# Nanobody variants against an OmpR/PhoB-type domain

The target is an OmpR/PhoB-type domain-containing protein from Bacillota.

Target sequence: MEYRRVIVHEQEIALTVKEFDILVLLIMNPGRVFTYEVIMDLVWNEDYTYYSRKAINNHVSNLRKKLKTEPGDPDYIKSVTGIGYKFALP

Starting nanobody, numbered sequentially along the chain: ELQLVESGGGLVQAGGSLTVSCAASGRTSEIAIMGWSRQAPGKERELVAVIISGYIIFYADTVKGRFTISRDNAKNTLYLQMNSLKPEDTAMYYCAAKLDDPNIPPYWGQGTQVTVSG

Co-folded model of the target and the binder:
Amino acid sequence: MEYRRVIVHEQEIALTVKEFDILVLLIMNPGRVFTYEVIMDLVWNEDYTYYSRKAINNHVSNLRKKLKTEPGDPDYIKSVTGIGYKFALP
Amino acid sequence: ELQLVESGGGLVQAGGSLTVSCAASGRTSEIAIMGWSRQAPGKERELVAVIISGYIIFYADTVKGRFTISRDNAKNTLYLQMNSLKPEDTAMYYCAAKLDDPNIPPYWGQGTQVTVSG
């Protein structure tokens, strides 16, 4: 109910709604840096607050871990230190 | 330049199957993401399926379990296998590709018509 399914290496992986929405936001705009404020606005539909960066970082950490199902899988979600995240080829 | 050419569309009875293809040429090593979208008459274009690096896939809820996206990297060809087709799947099916450069808009094919009768 609160999960979305993604297939990684022919294996179904459950993402939370927030994890899925972050993934879609980033992959539909490859190379574009999304700031923490923009991610909060577009994914949570909320204003950026004191706790927003930690919430975003936690969701991205879980998303990255879930997308890596085999040794050697690249990390397509890149951190831009102090700014936000982007999707990019390795 | 990157070019996308769809093929394989046609008329099929409800419950039937059809595979559409998208041949990519030029700049294919720069492709970050490929996918299929569809547009029915009078409706907005909607995302159907997306494939990242050949192994990360997600589908729209409306086609999950019935459609399978795949990519043959050696042939630079994207496929959409459509099973258990319904009249509501009737649409123009478009292949799309995005490069890893935010200043370049997505590339689209011209589309291939899929019509499901019955």

All structures and outcomes here come from a prediction model, and real binding may differ.

## Isoleucine 33 to methionine, tyrosine 55 to aspartate

Mutating isoleucine 33 to methionine and tyrosine 55 to aspartate is expected to hurt badly. In the parent sequence, Ile33 of CDR1 rests on the target's Ile27 and Phe87. Tyr55 of CDR2 lies against target Val8, His9 and Tyr76, pairing backbones with His9. The variant cannot be placed reliably, and neither mutation can be blamed alone.

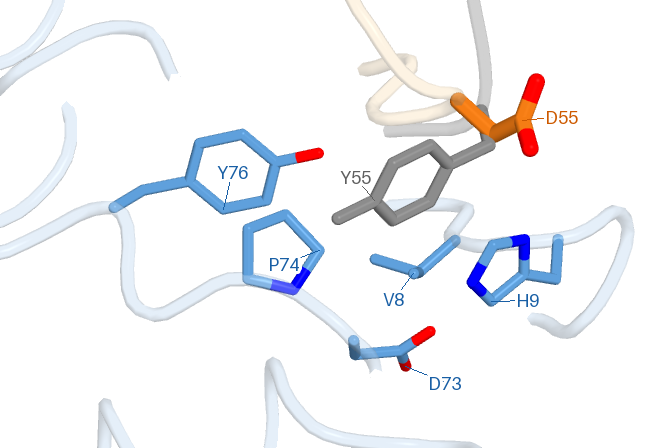
Tyrosine 55 to aspartate near target Val8, His9 and Tyr76, with the old side chain gray, the new one orange and target residues blue. Each close-up shows one of several predicted models, with close polar atoms joined by dashes; the text counts only contacts that most of the models share.

## Tyrosine 55 to arginine

On its own, tyrosine 55 to arginine is expected to hurt. No dependable complex emerges, so we can only infer that a flexible, charged chain is a poor substitute for the ring against target Val8 and Tyr76.

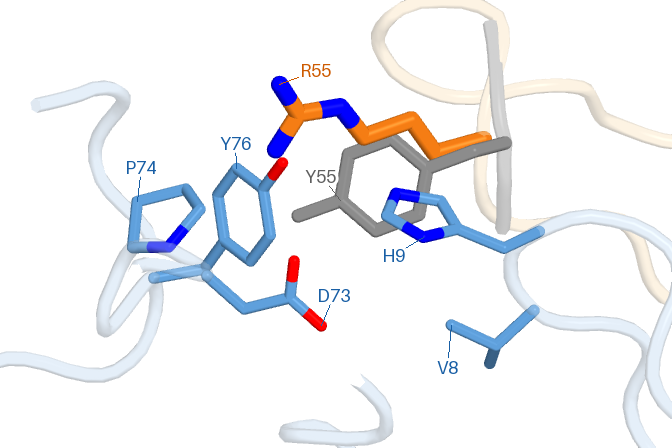
Tyrosine 55 to arginine beside target His9, Asp73 and Tyr76.

## Isoleucine 57 to tryptophan

We expect isoleucine 57 to tryptophan to hurt. This CDR2 residue forms a main-chain hydrogen bond with Ile7 in a target strand. A bulky indole might disturb that pairing, but the variant's placement is too uncertain to tell.

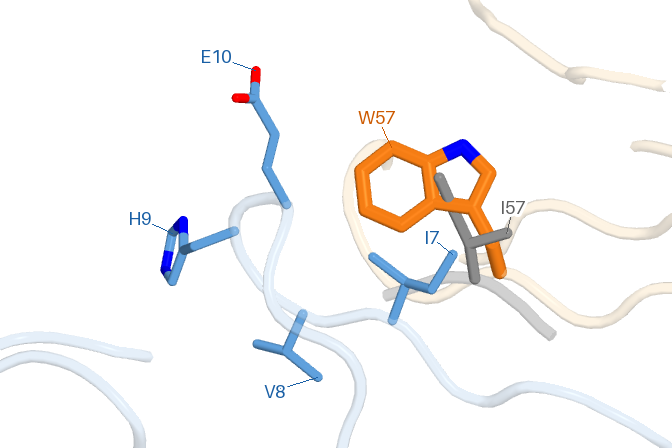
Isoleucine 57 to tryptophan alongside target Ile7, Val8 and His9.

## Isoleucine 52 to alanine

Changing isoleucine 52 to alanine in CDR2 is expected to help greatly. Alanine keeps the contact with target Ile27 and gives up Phe87. The binder's Ile33 moves from those two residues to target Met28 and Pro30, its Phe58 also reaches Met28, and its Ser53 loses a hydrogen bond to target Tyr76. Less bulk probably lets the binder settle differently against the helix. This becomes the parent sequence.

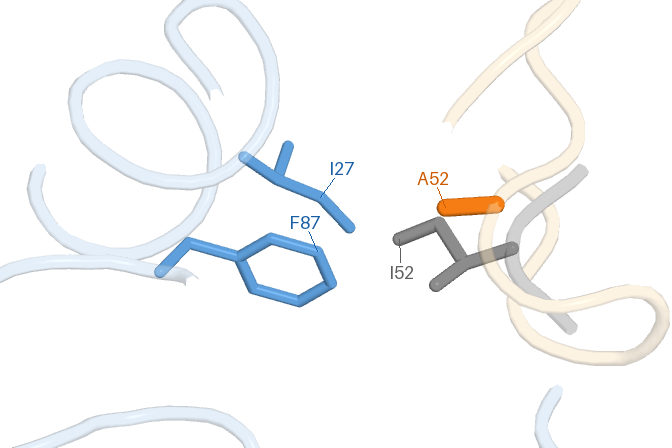
Isoleucine 52 to alanine, with target Ile27 and Phe87.

## Isoleucine 56 to tryptophan

The mutation of isoleucine 56 to tryptophan is expected to hurt severely. In the parent sequence this CDR2 side chain leans on target Tyr76. The variant has no trustworthy binding geometry, perhaps because the indole lacks room.

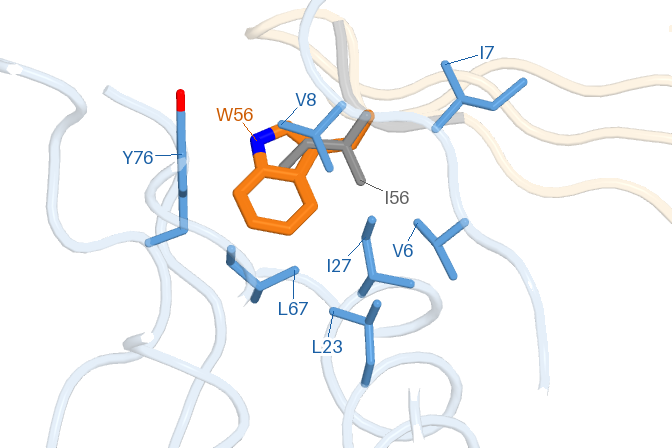
Isoleucine 56 to tryptophan among target Val8, Ile27 and Tyr76.

## Lysine 98 to arginine

Little difference is expected from lysine 98 to arginine in CDR3. Both side chains hydrogen-bond to the backbone of target Met28 and lie against Pro30. Arginine adds a bond to target Asn29, and binder Ile33 regains target Ile27, without evident benefit. Lysine stays.

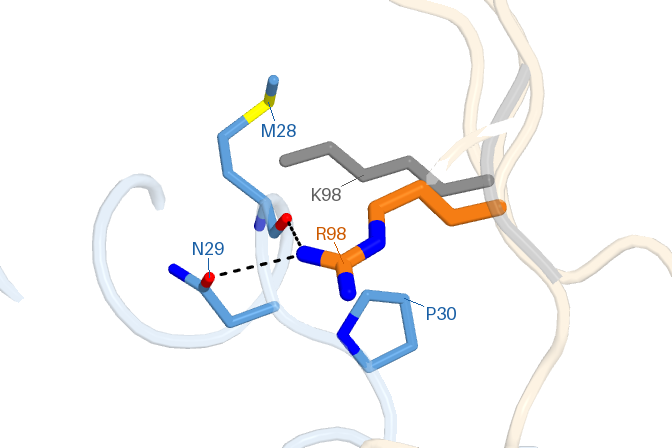
Lysine 98 to arginine beside target Met28, Asn29 and Pro30.

## Serine 53 to asparagine

In CDR2, serine 53 to asparagine is expected to hurt. Asparagine still touches target Tyr76 and even adds a hydrogen bond to it, so the contacts do not explain the result. Stripping water from the amide may cost more than the bond returns.

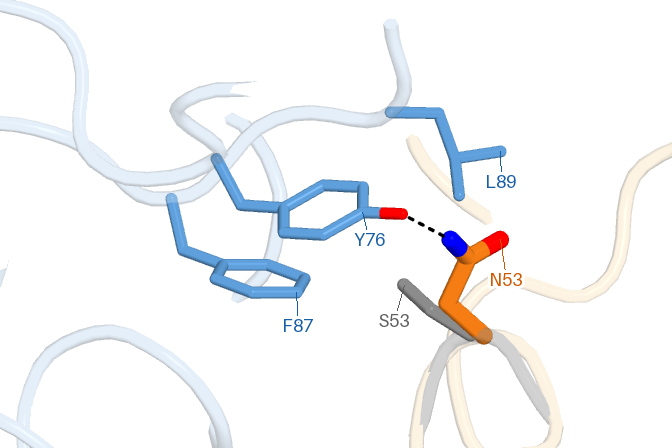
Serine 53 to asparagine near target Tyr76, Phe87 and Leu89.

## Isoleucine 56 to glutamine

We expect isoleucine 56 to glutamine to hurt considerably. The parent sequence sets isoleucine against target Tyr76, whereas this variant finds no reliable orientation. Together with the tryptophan result, that suggests the site prefers a moderately sized hydrophobic group.

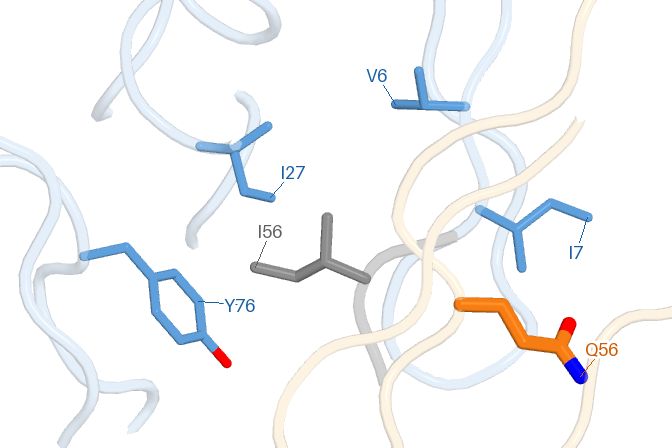
Isoleucine 56 to glutamine, with target Val6, Ile27 and Tyr76.

## Alanine 52 to threonine, tyrosine 55 to valine

Combining alanine 52 to threonine with tyrosine 55 to valine is expected to hurt a great deal. Threonine touches target Phe87 as well as Ile27, as isoleucine did. Valine keeps the backbone bond to target His9 but loses Val8 and tyrosine's hydrogen bond to Tyr76. Binder Ser53 and Ile57 also lose packing on target Tyr76 and Ile7, respectively. Either mutation could be responsible.

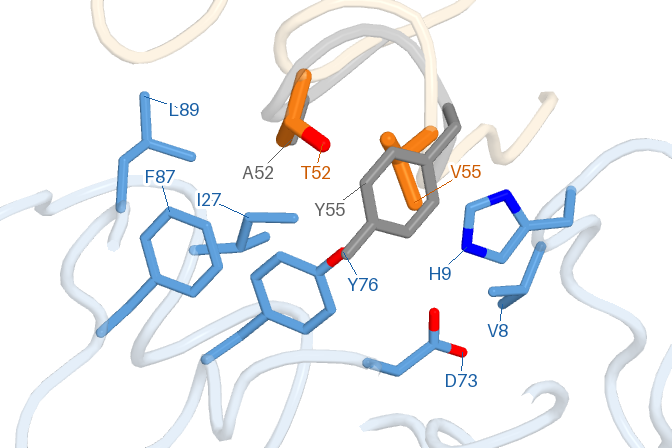
Tyrosine 55 to valine and alanine 52 to threonine, with target His9, Ile27, Tyr76 and Phe87.

## Isoleucine 33 to phenylalanine

Changing isoleucine 33 to phenylalanine is expected to hurt substantially. The ring adds target Ile27 to the existing Met28 and Pro30 contacts. However, binder Lys98 and Asp100 lose their bonds to the target backbone at Met28 and Gly31, and binder Ala32 leaves target Leu89. The larger group may wedge the neighboring loops away.

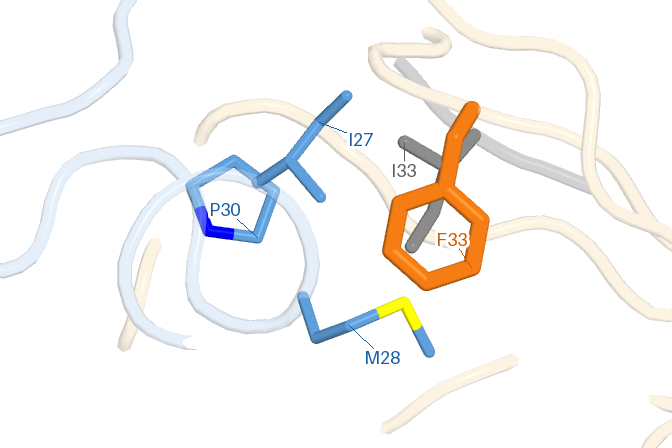
Isoleucine 33 to phenylalanine against target Ile27, Met28 and Pro30.

## Tyrosine 55 to tryptophan

The expectation for tyrosine 55 to tryptophan is that it hurts badly. Tryptophan stays on target His9 and Tyr76 and reaches Pro74, but forfeits Val8 and the hydrogen bond to Tyr76. Farther off, binder Phe58 leaves target Met28, and binder Asp100 loses its bond to target Gly31. Aromatic character alone seems insufficient.

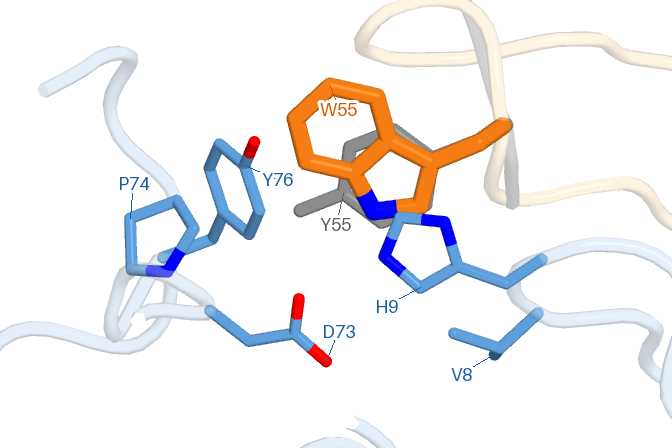
Tyrosine 55 to tryptophan near target Val8, His9, Pro74 and Tyr76.

## Tyrosine 55 to arginine, aspartate 100 to threonine

Together, tyrosine 55 to arginine and aspartate 100 to threonine are expected to hurt severely. Arginine gains a salt bridge to target Asp73 and another hydrogen bond to His9, but abandons Val8 and Tyr76. In CDR3, threonine only grazes the target, where aspartate bonds to the backbone of Gly31 and Leu89. The new polar contacts apparently cannot repay these losses.

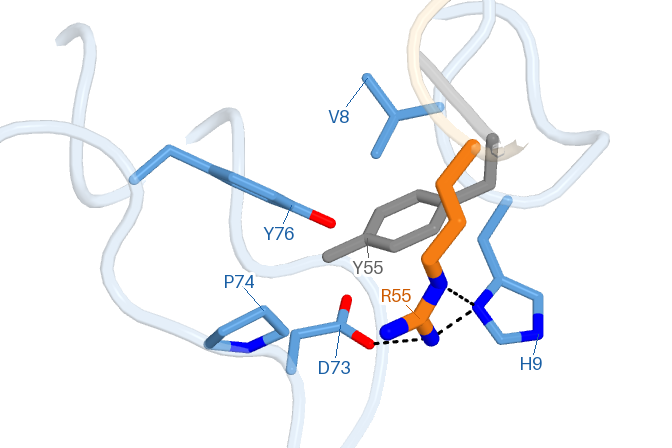
Tyrosine 55 to arginine, with target Val8, His9, Asp73 and Tyr76.

## Lysine 98 to methionine, aspartate 100 to histidine

We expect lysine 98 to methionine with aspartate 100 to histidine to hurt greatly. Methionine lies on target Met28 and Pro30, and histidine on Leu89, but both positions lose their hydrogen bonds to the target backbone. Methionine has no donor to replace lysine's amine. Binder Ile33 and Phe58 also slip off Met28, and the two mutations' shares cannot be separated.

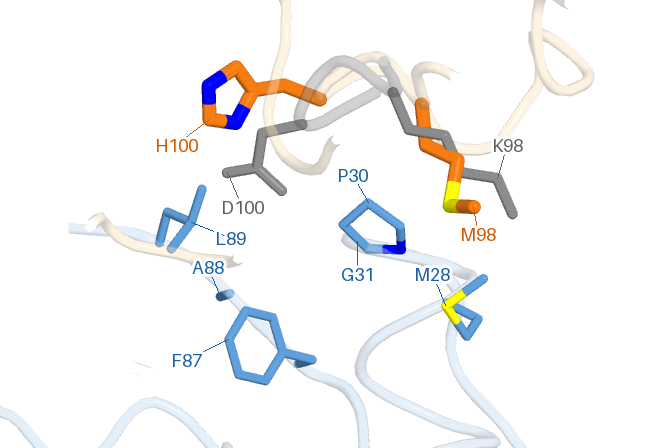
Aspartate 100 to histidine and lysine 98 to methionine near target Met28, Pro30 and Leu89.

## Serine 53 to valine

Mutating serine 53 to valine is expected to help. Serine touches only Tyr76 on the target, while valine spans Tyr76 and Phe87. A small, branched hydrocarbon plausibly suits these two rings better than a hydroxyl does. Valine joins Ala52 in the parent sequence.

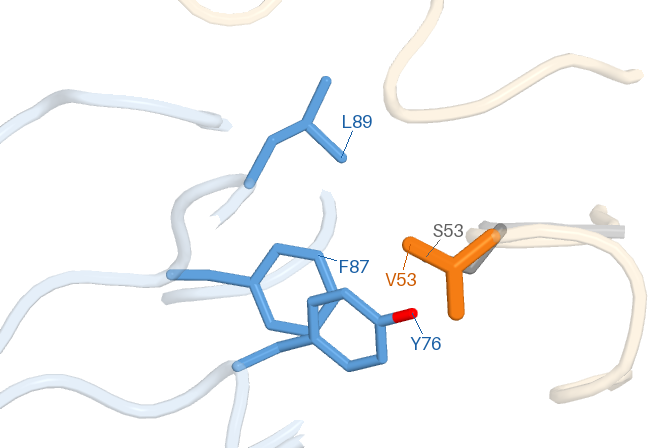
Serine 53 to valine beside target Tyr76, Phe87 and Leu89.

## Valine 53 to glycine

Going from valine 53 to glycine is expected to hurt. Packing against target Tyr76 and Phe87 gives way to a hydrogen bond from the glycine backbone to Tyr76. Nonpolar contact seems worth more here than a polar link.

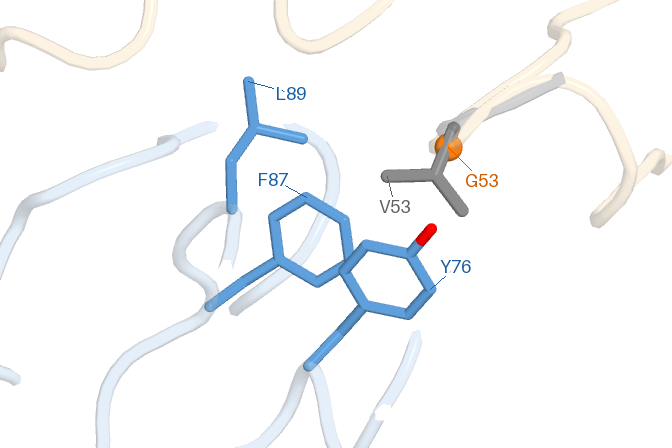
Valine 53 to glycine, with target Tyr76, Phe87 and Leu89.

## Valine 53 to phenylalanine, tyrosine 59 to isoleucine

Pairing valine 53 to phenylalanine with tyrosine 59 to isoleucine, both in CDR2, is expected to hurt considerably. Phenylalanine additionally reaches target Ile27, Ala88 and Leu89, but binder Tyr55 loses its backbone pairing with target His9. Isoleucine only brushes target Ile7, where tyrosine packs. The large ring may displace the loop, though either mutation could contribute.

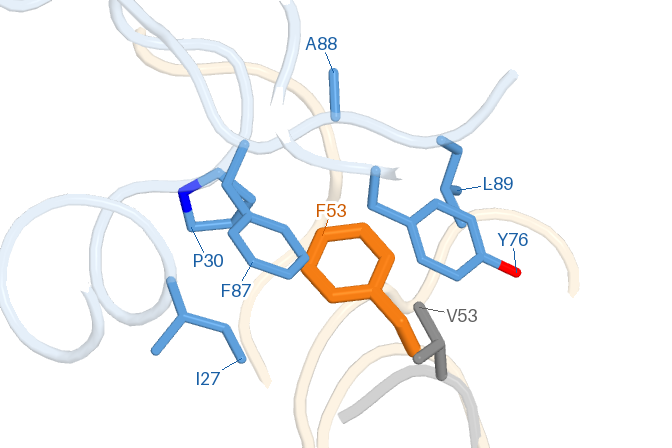
Valine 53 to phenylalanine among target Ile27, Tyr76, Phe87 and Leu89.

## Leucine 99 to tyrosine, aspartate 100 to phenylalanine

In CDR3, leucine 99 to tyrosine with aspartate 100 to phenylalanine is expected to help. Position 99 hardly meets target Pro30 either way. Phenylalanine surrenders aspartate's bonds to the target backbone, keeps Ala88 and Leu89, and extends to Tyr76 and Phe87. Among other shifts, binder Glu30 replaces Ala32 against target Leu89, and binder Phe58 gains target Phe20. The aromatic packing is a plausible explanation, although no variant isolates it. Both mutations are kept.

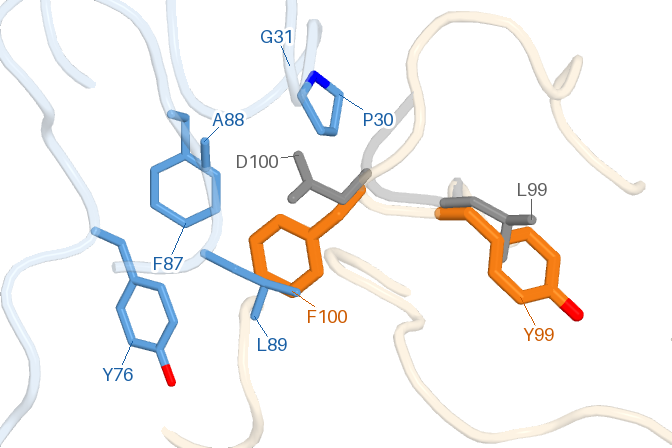
Aspartate 100 to phenylalanine and leucine 99 to tyrosine, with target Pro30, Tyr76, Phe87 and Leu89.

## The resulting nanobody and what the target wants

The best variant carries Ala52, Val53, Tyr99 and Phe100, and is predicted to be a far better binder than the starting nanobody.

Its sequence: ELQLVESGGGLVQAGGSLTVSCAASGRTSEIAIMGWSRQAPGKERELVAVIAVGYIIFYADTVKGRFTISRDNAKNTLYLQMNSLKPEDTAMYYCAAKYFDPNIPPYWGQGTQVTVSG

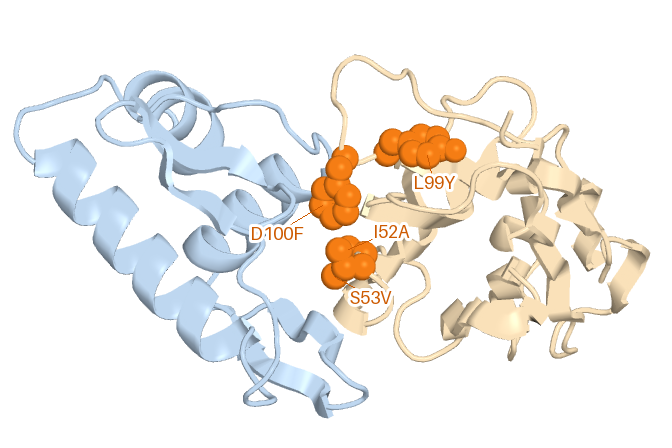
The whole complex, with the target pale blue, the binder pale orange and side chains that differ from the start as orange spheres.

The predictions favor a largely hydrophobic interface secured by hydrogen bonds to the target backbone. In CDR2, Tyr55 and Ile57 pair with the main chain of target His9 and Ile7, while binder Phe58 covers the target helix at Phe20, Val24, Ile27 and Met28. In CDR3, Lys98 donates a bond to target Met28, and arginine serves about equally well.

Around target Ile27, Tyr76 and Phe87, the favored binder has a tiny side chain at 52, a compact hydrophobic one at 53, and phenylalanine at 100, tested only alongside Tyr99. Tyrosine at 55 and isoleucine at 33, 56 and 57 are preferred over every replacement tried. The predictions argue against larger rings at those four positions, charge at 55, and amides at 53 or 56. Extra contacts alone are a poor guide, since several variants gain them locally while losing their hold elsewhere.